# Side-chain recognition between an antibody Fv and a Bacilli acetyltransferase

The target was an acetyltransferase from Bacilli, possibly a single domain of it.

Target sequence: MNYIWNNDTLSLHDGDTLVAEIGFSTIDDGNTYVVERTWVSDAYRGQGIAGKITTTFITRVQEEGKKLLPLCTYTNKFMQKHPEYADLLAKK

Starting Fv, numbered sequentially along each chain: VH: QVQLVQSGAEVKKPGSSVKVSCKVSGGNFSISVINWVRQAPGQGLEWMGRILPGFDVINYAQKFQGRVTITADESTSTAYMELSSLRSEDTAVYYCARWGSGDDGDIWGQGTMVTVSS VL: DIQMTQSPSSLSASVGDRVTITCQASQDISRSLNWYQHKPGKAPNLLISDVDRLQTGVPSRFSGSGSGTHFTFTISSLQPEDIATYYCQHDTLSTPLTFGQGTKLEIK

Backbone model:
């Protein structure tokens, strides 16, 4: 499976099949990533893929030294369960 | 439970302004993206703009740029939409909404009828 | 702003018919496409998010498909309560939100 980064999405593909996608925007002159949606194909549900794509996204935010605003429900709950990433949360 | 309660109906003269309030109860107001949408009689839905209150992120639809002002007061958990230089075609029901994402549904205010008549 | 164009603008169908509505975006929006039902006097109702994710409590006769710039909304067997105007909608925080112009659905 391959991850593909675009300007406003992170996608996971199994060959030509789209498996999962994170939709995002940026604010603060590109210094804050805003996660707006997390989607996993019904055919791939129950395999922990939402957690894997979210971890991949968060790792990239961490590597870039940027902040995260988890507007989508899944990512919000994920951040609550993973206090090791709390320093990434955007602050006013 | 998150609820959005809007101010009451208004009748306005052309050239004046209207300011509609949207009080958010429940949830975290600072990260609640509040959208404003209107529907004129016989017309489709028109998105007007949005605010992310805690971060001063405000977006306006191009059609309303220069006439609409969206603000928020975190101390009262209330968002506001002000539309200036009113015309008769601004007669519409105005909604505030917090959009859902993924498995979450939307939460909409009850709507505010604004009538612009001479 | 991204333009969303729905087709048809209106349609009439009989109870039990399969109904199809299309939506075209002026640029690639990947899967950032939702479908709303709007009945007079009520707030709009989100039916489908992210192209094909049916919202809780929405009947299974509703479905969606597509990606990129072309999207389809289907009612597999039209019911009397489905009389409404249906909208596609694109939404991201960094770009202006847009609705399609709507498709008014009537029962013959």
């Amino acid at each position: 499976m391959n991850y593909i980064w675009n300007n406003d999405t992170l996608s996971l593909h199994d060959g030509d099949t789209l498996v999962a996608e994170i939709g995002f925007s940026t604010i603060d002159d590109g210094n804050t990533y805003v996660v707006e949606r997390t989607w996993v194909s019904d055919a791939y549900r129950g395999q922990g893929i939402a957690g894997k794509i979210t971890t991949t996204f968060i790792t990239r935010v961490q590597e870039e030294g940027k902040k995260l605003l988890p507007l989508c429900t899944y990512t919000n709950k994920f951040m609550q369960k993973h206090p090791e990433y709390a320093d990434l949360l955007a602050k006013k | 439970q998150v609820q959005l309660v809007q101010s009451g109906a208004e009748v306005k003269k052309p050239g004046s302004s209207v300011k509609v309030s949207c009080k958010v109860s429940g949830g975290n107001f600072s990260i609640s993206v509040i959208n404003w949408v209107r529907q004129a009689p016989g017309q489709g839905l028109e998105w007007m703009g949005r605010i992310l209150p805690g971060f001063d992120v405000i977006n306006y639809a191009q059609k309303f740029q220069g006439r609409v002002t969206i603000t928020a007061d975190e101390s009262t958990s209330t968002a506001y939409m002000e539309l200036s230089s009113l015309r008769s075609e601004d007669t519409a029901v105005y909604y505030c909404a917090r959009w859902g994402s993924g498995d979450d549904g939307d939460i909409w205010g009850q709507g505010t009828m604004v009538t612009v008549s001479s | 702003d991204i333009q969303m164009t729905q087709s048809p603008s209106s349609l009439s169908a009989s109870v039990g018919d399969r109904v199809t509505i299309t939506c075209q975006a002026s640029q690639d929006i990947s899967r950032s496409l939702n479908w709303y039902q709007h009945k007079p006097g009520k707030a709009p109702n989100l039916l489908i998010s992210d192209v094909d994710r049916l919202q809780t409590g929405v009947p299974s006769r509703f479905s969606g498909s597509g990606s990129g710039t072309h999207f389809t909304f289907t009612i597999s067997s039209l019911q009397p309560e489905d009389i409404a105007t249906y909208y596609c909608q694109h939404d991201t925080l960094s770009t202006p939100l847009t609705f399609g112009q709507g498709t008014k659905l009537e029962i013959k």

All structures and binding changes described here were computed by a model, and none was measured.

## The light-chain CDR3 and CDR1 loops

The first design made the light-chain swap T92S, where the CDR3 threonine only grazed target Ser25 and Glu36. It was a far better predicted binder and became the incumbent. Ser92 hydrogen-bonded to both residues, perhaps because losing the methyl group freed its hydroxyl to reach them. Light-chain Asp50 also gained a salt bridge to target Arg37, while heavy-chain Asp104 lost target Thr73.

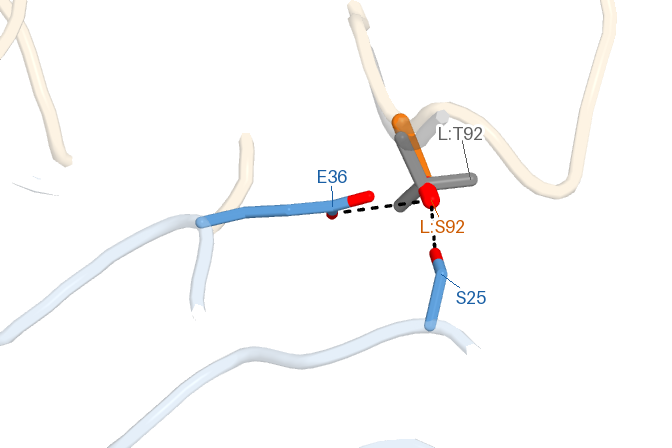
Light-chain T92S beside target Ser25 and Glu36, with the old side chain gray, the new one orange and target residues blue. Dashes in these pictures mark polar contacts in a single prediction; the text follows the consensus of the predictions, so the two can differ.

Light-chain L93F replaced a leucine that rested on target Val34 and bonded through its backbone to target Glu36. By the model, this design was much less likely to bind. The ring also reached target Ile27 and Leu71, but light-chain Ser92 and Ser94 lost their hydrogen bonds, suggesting that the bulk had shifted the loop.

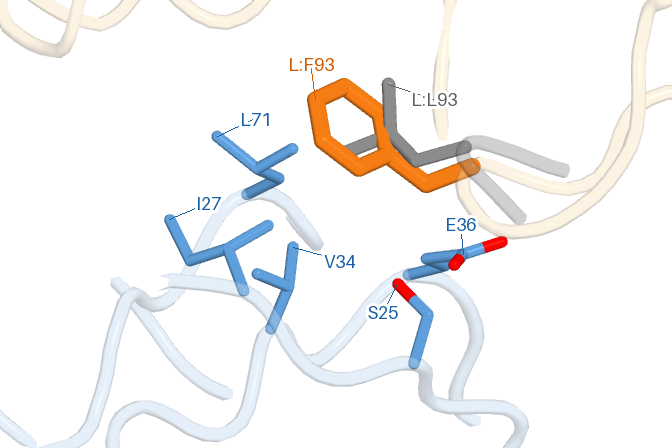
Light-chain L93F among target Ser25, Ile27, Val34, Glu36 and Leu71.

In light-chain CDR1, S30F+R31K changed a serine hydrogen-bonded to target Glu21 and an arginine lying against target Glu21 and Trp39. A far weaker binder was expected. The model could not place it reliably, so no contacts explained the result or singled out either swap.

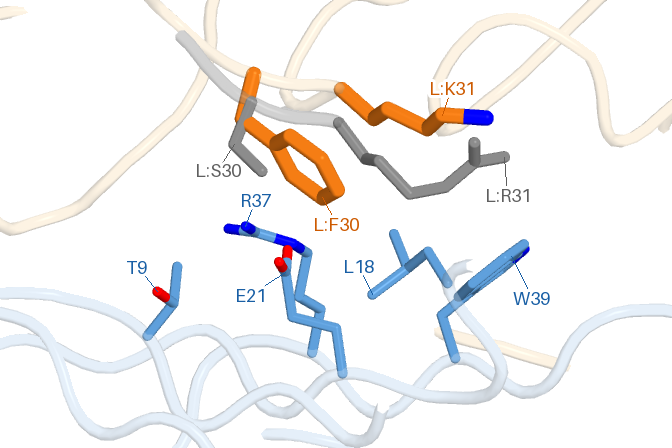
Light-chain S30F+R31K near target Leu18, Glu21 and Trp39.

## Heavy-chain loops and light-chain CDR3

Heavy-chain V33F+S101T altered a CDR1 valine that brushed target Leu71 and a CDR3 serine that touched target Cys72 and hydrogen-bonded to target Thr73. The pair made a poorer predicted binder. Both new residues reached target Glu36, and Thr101 kept the bonds to Thr73, but light-chain Ser32 and Asp50 lost their contacts with target Arg37. Added bulk on one side may have loosened the other.

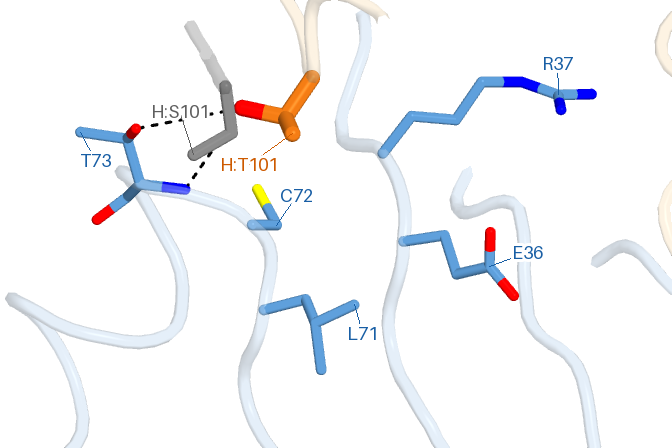
Heavy-chain S101T beside target Glu36, Cys72 and Thr73.

Light-chain L33F+S92K combined a leucine that had no lasting target contact with the serine bonded to target Ser25 and Glu36. The model judged this design far less likely to bind and found no dependable pose. Lysine may have been too long for the serine's place, although the phenylalanine could also have contributed.

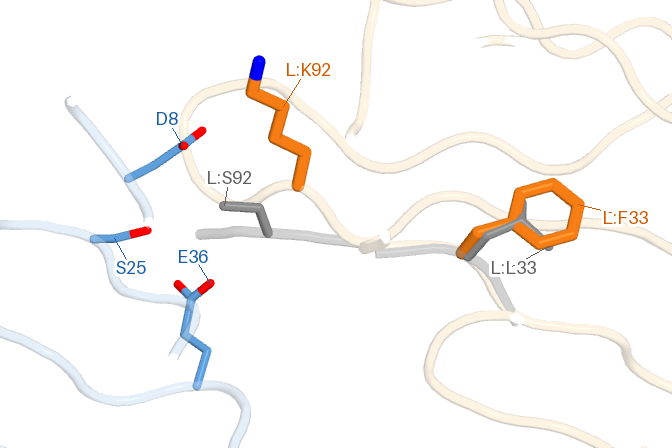
Light-chain L33F+S92K laid onto the earlier pose, near target Asp8, Ser25 and Glu36.

Heavy-chain I31T changed a CDR1 isoleucine lying against target Leu69. Predicted binding was essentially unchanged, and the incumbent stayed. Threonine kept the contact, so a smaller branched side chain apparently sufficed.

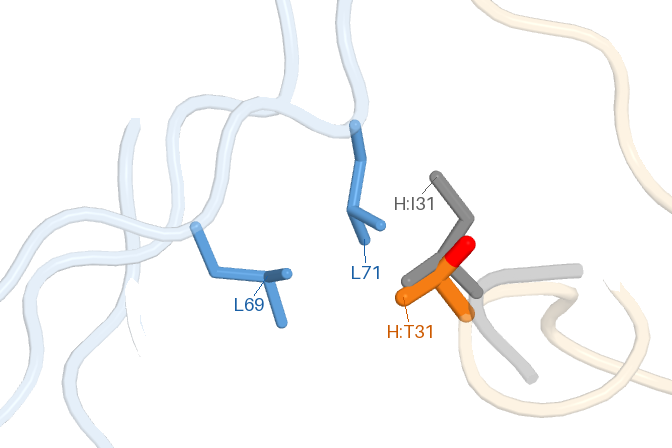
Heavy-chain I31T beside target Leu69 and Leu71.

Heavy-chain S101V, made alone, replaced the serine next to target Cys72 and Thr73. This design was expected to be a much weaker binder. The Fv took a different pose, with Val101 against target Lys77, Gln80 and Lys81. A branched, nonpolar side chain probably suited the original polar surroundings badly.

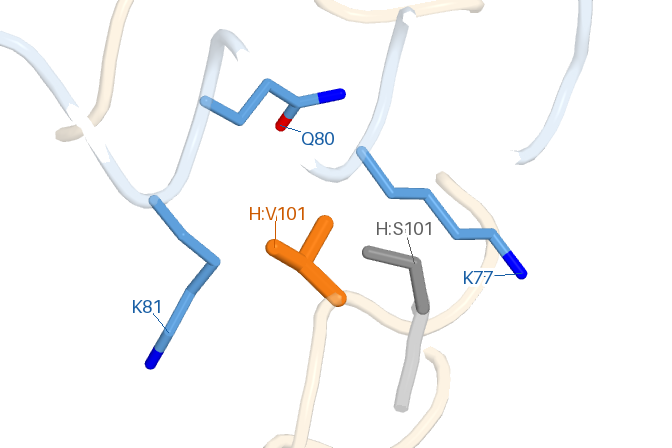
Heavy-chain S101V near target Lys77, Gln80 and Lys81, with the old binder laid onto the new pose.

Light-chain S92E exchanged the serine bonded to target Ser25 and Glu36 for glutamate. The result was a far poorer predicted binder. In its altered pose, Glu92 only skimmed target Thr73. The original site would have put a longer, negative side chain beside target Glu36, where crowding and repulsion were both plausible.

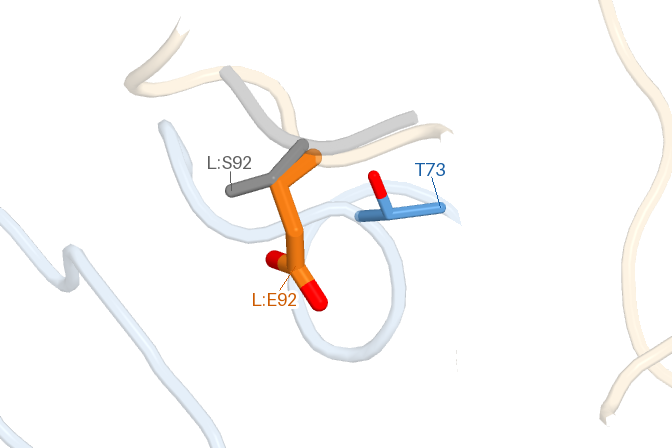
Light-chain S92E near target Thr73, with the old binder laid onto the new pose.

Heavy-chain F55S+light-chain L93I changed a CDR2 ring nestled against target Ile27, Leu69, Ala90 and Lys91, together with the leucine on target Val34. Binding was much less likely, by the model, and no trustworthy pose emerged. Losing the ring's broad nonpolar surface was a plausible cause, but its effect could not be separated from that of the isoleucine.

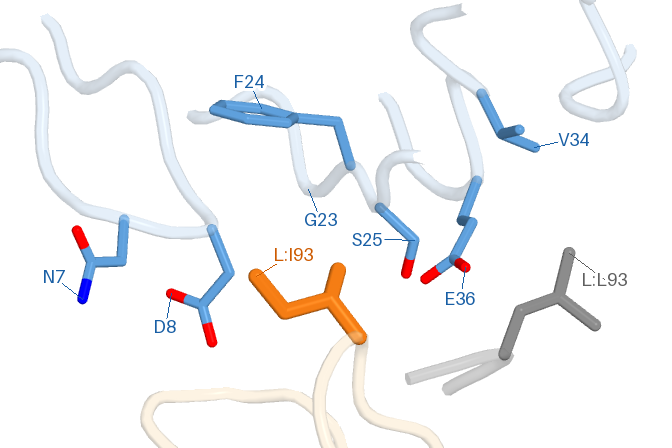
Light-chain L93I laid onto the earlier pose, near target Ser25, Val34 and Glu36.

## Light-chain loops along the target strands

Light-chain S32A+L97T changed a CDR1 serine touching target Arg37 and a CDR3 leucine without a persistent target contact. Expected to be a stronger binder, this design became the incumbent. Ala32 still touched Arg37, Thr97 made no stable target contact, and light-chain Ser30 lost its bond to target Glu21. These contacts did not explain the gain.

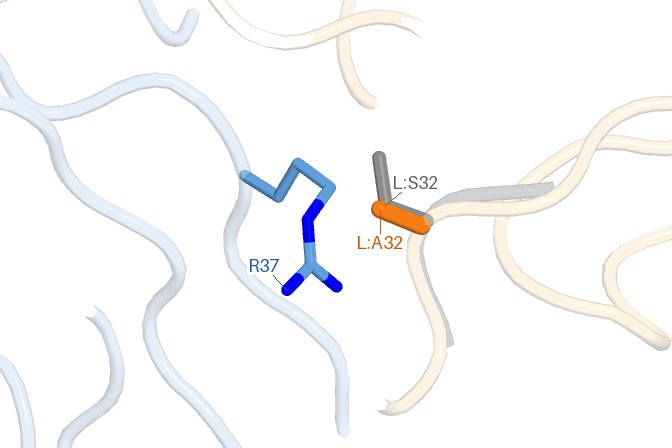
Light-chain S32A beside target Arg37.

Light-chain L93D put a carboxylate in place of the leucine on target Val34. It was a much poorer predicted binder. The pose changed, and Asp93 lay against target Cys72 and hydrogen-bonded to target Thr73. A negative charge was probably unwelcome between nonpolar Val34 and acidic Glu36 of the target.

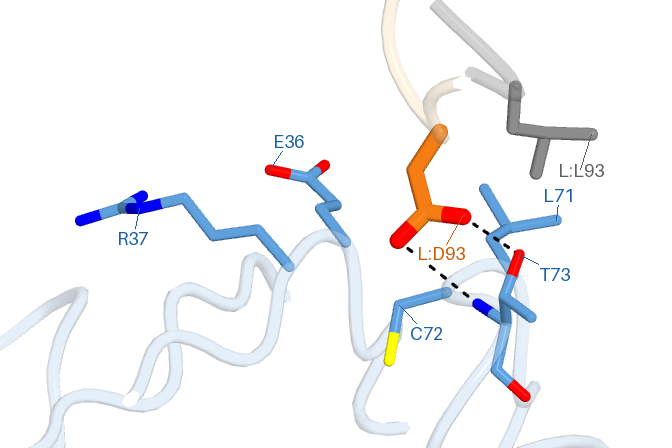
Light-chain L93D near target Cys72 and Thr73, with the old binder laid onto the new pose.

Heavy-chain W99F+light-chain R31L replaced a CDR3 tryptophan with no regular target contact and the arginine lying across target Leu18, Glu21 and Trp39. The model found this design more likely to bind, and it took over as incumbent. Leu31 kept the same neighbors, while Phe99 made no lasting target contact. Light-chain Ser30 regained target Glu21, light-chain Arg53 settled against target Trp39, and heavy-chain Ser101 bonded to the backbone of target Glu36, though light-chain Asp50 lost its salt bridge. Leucine may have suited the largely nonpolar patch, but neither swap was tested alone.

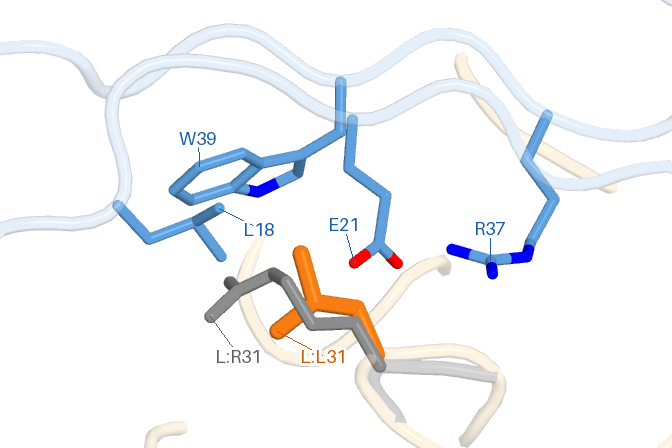
Light-chain R31L among target Leu18, Glu21, Arg37 and Trp39.

Light-chain L31N+S92K changed that leucine and the serine bonded to target Ser25 and Glu36. This design was expected to bind more weakly. Asn31 kept target Leu18 and Trp39 and hydrogen-bonded to target Arg37, while Lys92 formed a salt bridge with target Asp8. These new polar contacts apparently did not repay the loss of the serine's bonds or the leucine's nonpolar surface.

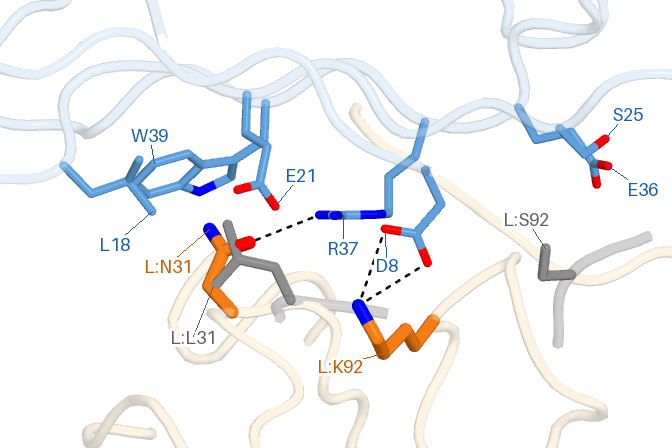
Light-chain L31N+S92K among target Asp8, Leu18, Ser25, Glu36, Arg37 and Trp39.

## Light-chain CDR2 and the neighboring loops

Light-chain D50F replaced a CDR2 aspartate that still touched target Arg37. The design was neither a better nor a poorer predicted binder, and was not kept. Phe50 also lay against Arg37, suggesting that the negative charge was dispensable by this stage.

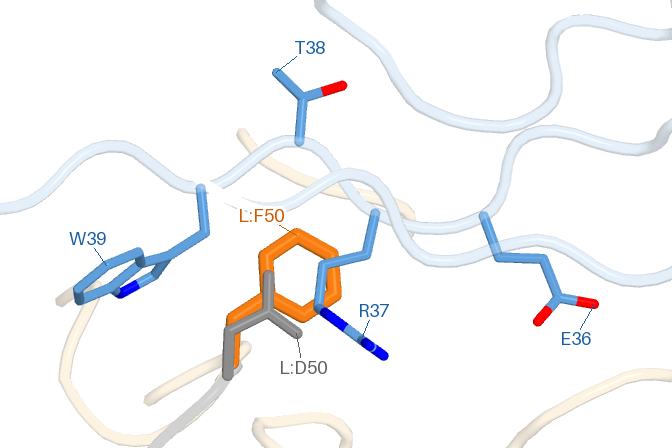
Light-chain D50F beside target Arg37 and Trp39.

Light-chain D50Q gave the same Arg37-facing position a neutral amide. By the model, it was about as likely to bind as the incumbent, which remained. Gln50 touched target Arg37 and Trp39 and hydrogen-bonded to the backbone of target Thr38. The position seemed tolerant, with little to gain from extra contacts.

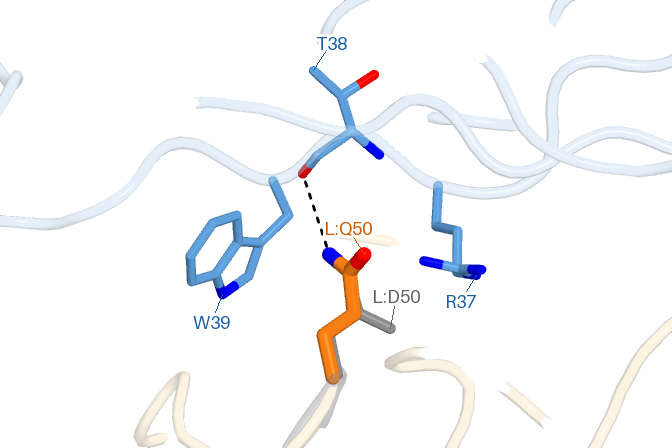
Light-chain D50Q beside target Arg37, Thr38 and Trp39.

Heavy-chain S101T+light-chain A32F enlarged the serine bonded to the backbone of target Glu36 and the alanine against target Arg37. A weaker binder was predicted. Thr101 kept its bond and Phe32 spread onto target Thr9 and Gly23, but heavy-chain Ile31 left target Leu69 and heavy-chain Glu74 lost its salt bridge to target Lys92. Either larger residue might have tilted the Fv.

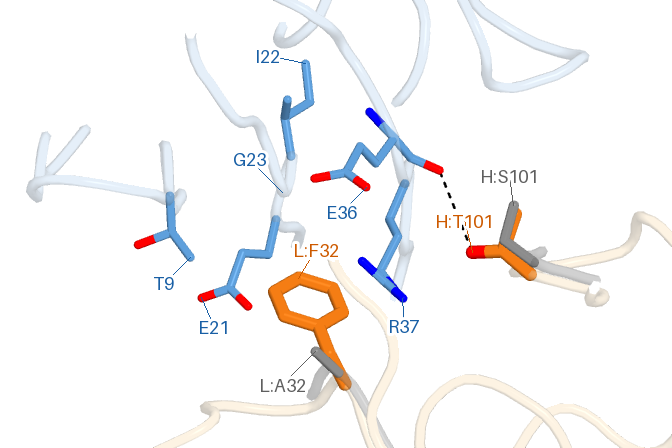
Heavy-chain S101T+light-chain A32F near target Thr9, Gly23, Glu36 and Arg37.

Light-chain L31F+R53H changed the leucine on target Leu18, Glu21 and Trp39, along with a CDR2 arginine. That arginine lay against target Trp39, bonded to the backbone of target Val40 and formed a salt bridge with target Asp42, despite the like charge of target Arg45 nearby. The design was far less likely to bind, by the model. Phe31 retained only Leu18, and His53 held no steady contact. Histidine probably lacked arginine's reach and charge, though the ring at 31 may also have fitted poorly.

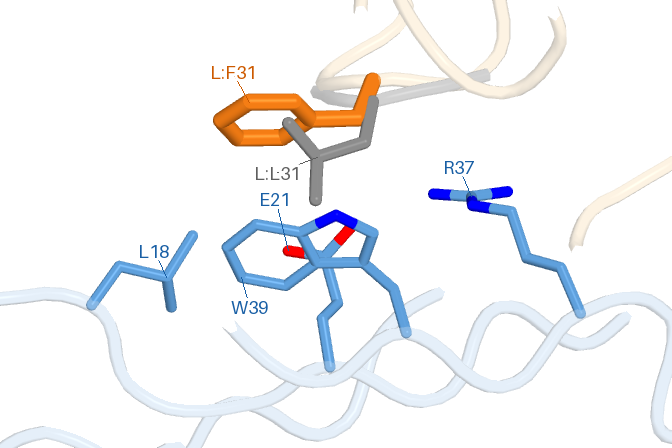
Light-chain L31F near target Leu18, Glu21 and Trp39.

Heavy-chain S101G removed the side chain of the serine bonded to the backbone of target Glu36. Expected binding stayed about level, and the incumbent stood. Gly101 merely brushed target Thr73. Set beside the valine and threonine designs, this suggested that smallness mattered more here than the hydroxyl.

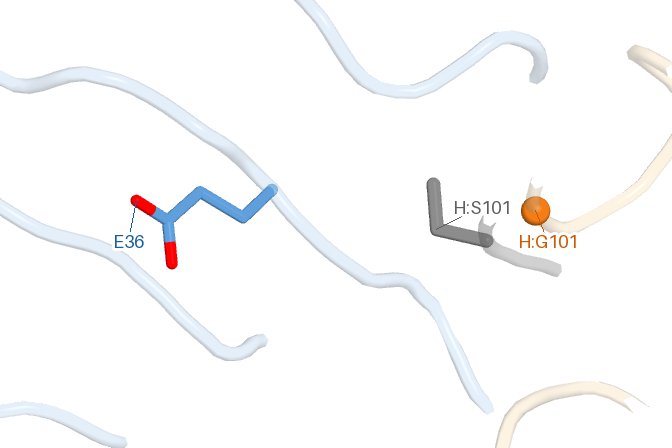
Heavy-chain S101G near target Glu36.

## The whole interface

The best design carried light-chain R31L+S32A+T92S+L97T and heavy-chain W99F. It was a far better predicted binder than the starting Fv, and its interface was modelled with confidence.

Final sequence: VH: QVQLVQSGAEVKKPGSSVKVSCKVSGGNFSISVINWVRQAPGQGLEWMGRILPGFDVINYAQKFQGRVTITADESTSTAYMELSSLRSEDTAVYYCARFGSGDDGDIWGQGTMVTVSS VL: DIQMTQSPSSLSASVGDRVTITCQASQDISLALNWYQHKPGKAPNLLISDVDRLQTGVPSRFSGSGSGTHFTFTISSLQPEDIATYYCQHDSLSTPTTFGQGTKLEIK

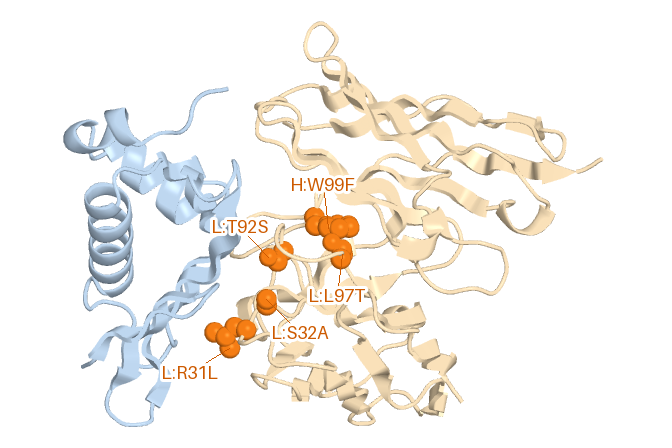
The final complex, with the target pale blue, the binder pale orange and the side chains that differ from the start as orange spheres.

The predictions favored a small hydroxyl at light-chain 92, bonding to target Ser25 and Glu36, and leucine at light-chain 93 against target Val34. Long, charged side chains at 92 fared badly, as did a ring or an acid at 93.

Around target Trp39, they favored light-chain Leu31 and a long, positive Arg53 reaching target Asp42, with a small light-chain residue 32 against target Arg37. They also favored keeping the heavy-chain Phe55 ring over target Ile27 and Leu69. All these preferences rested on paired swaps and were less certain.

Heavy-chain 101 did best as serine or glycine, without branching, whereas heavy-chain 31 and light-chain 50 tolerated the changes tried. Overall, the predictions favored modest side chains that preserved the existing fit over bulk or charge that made new contacts at its expense.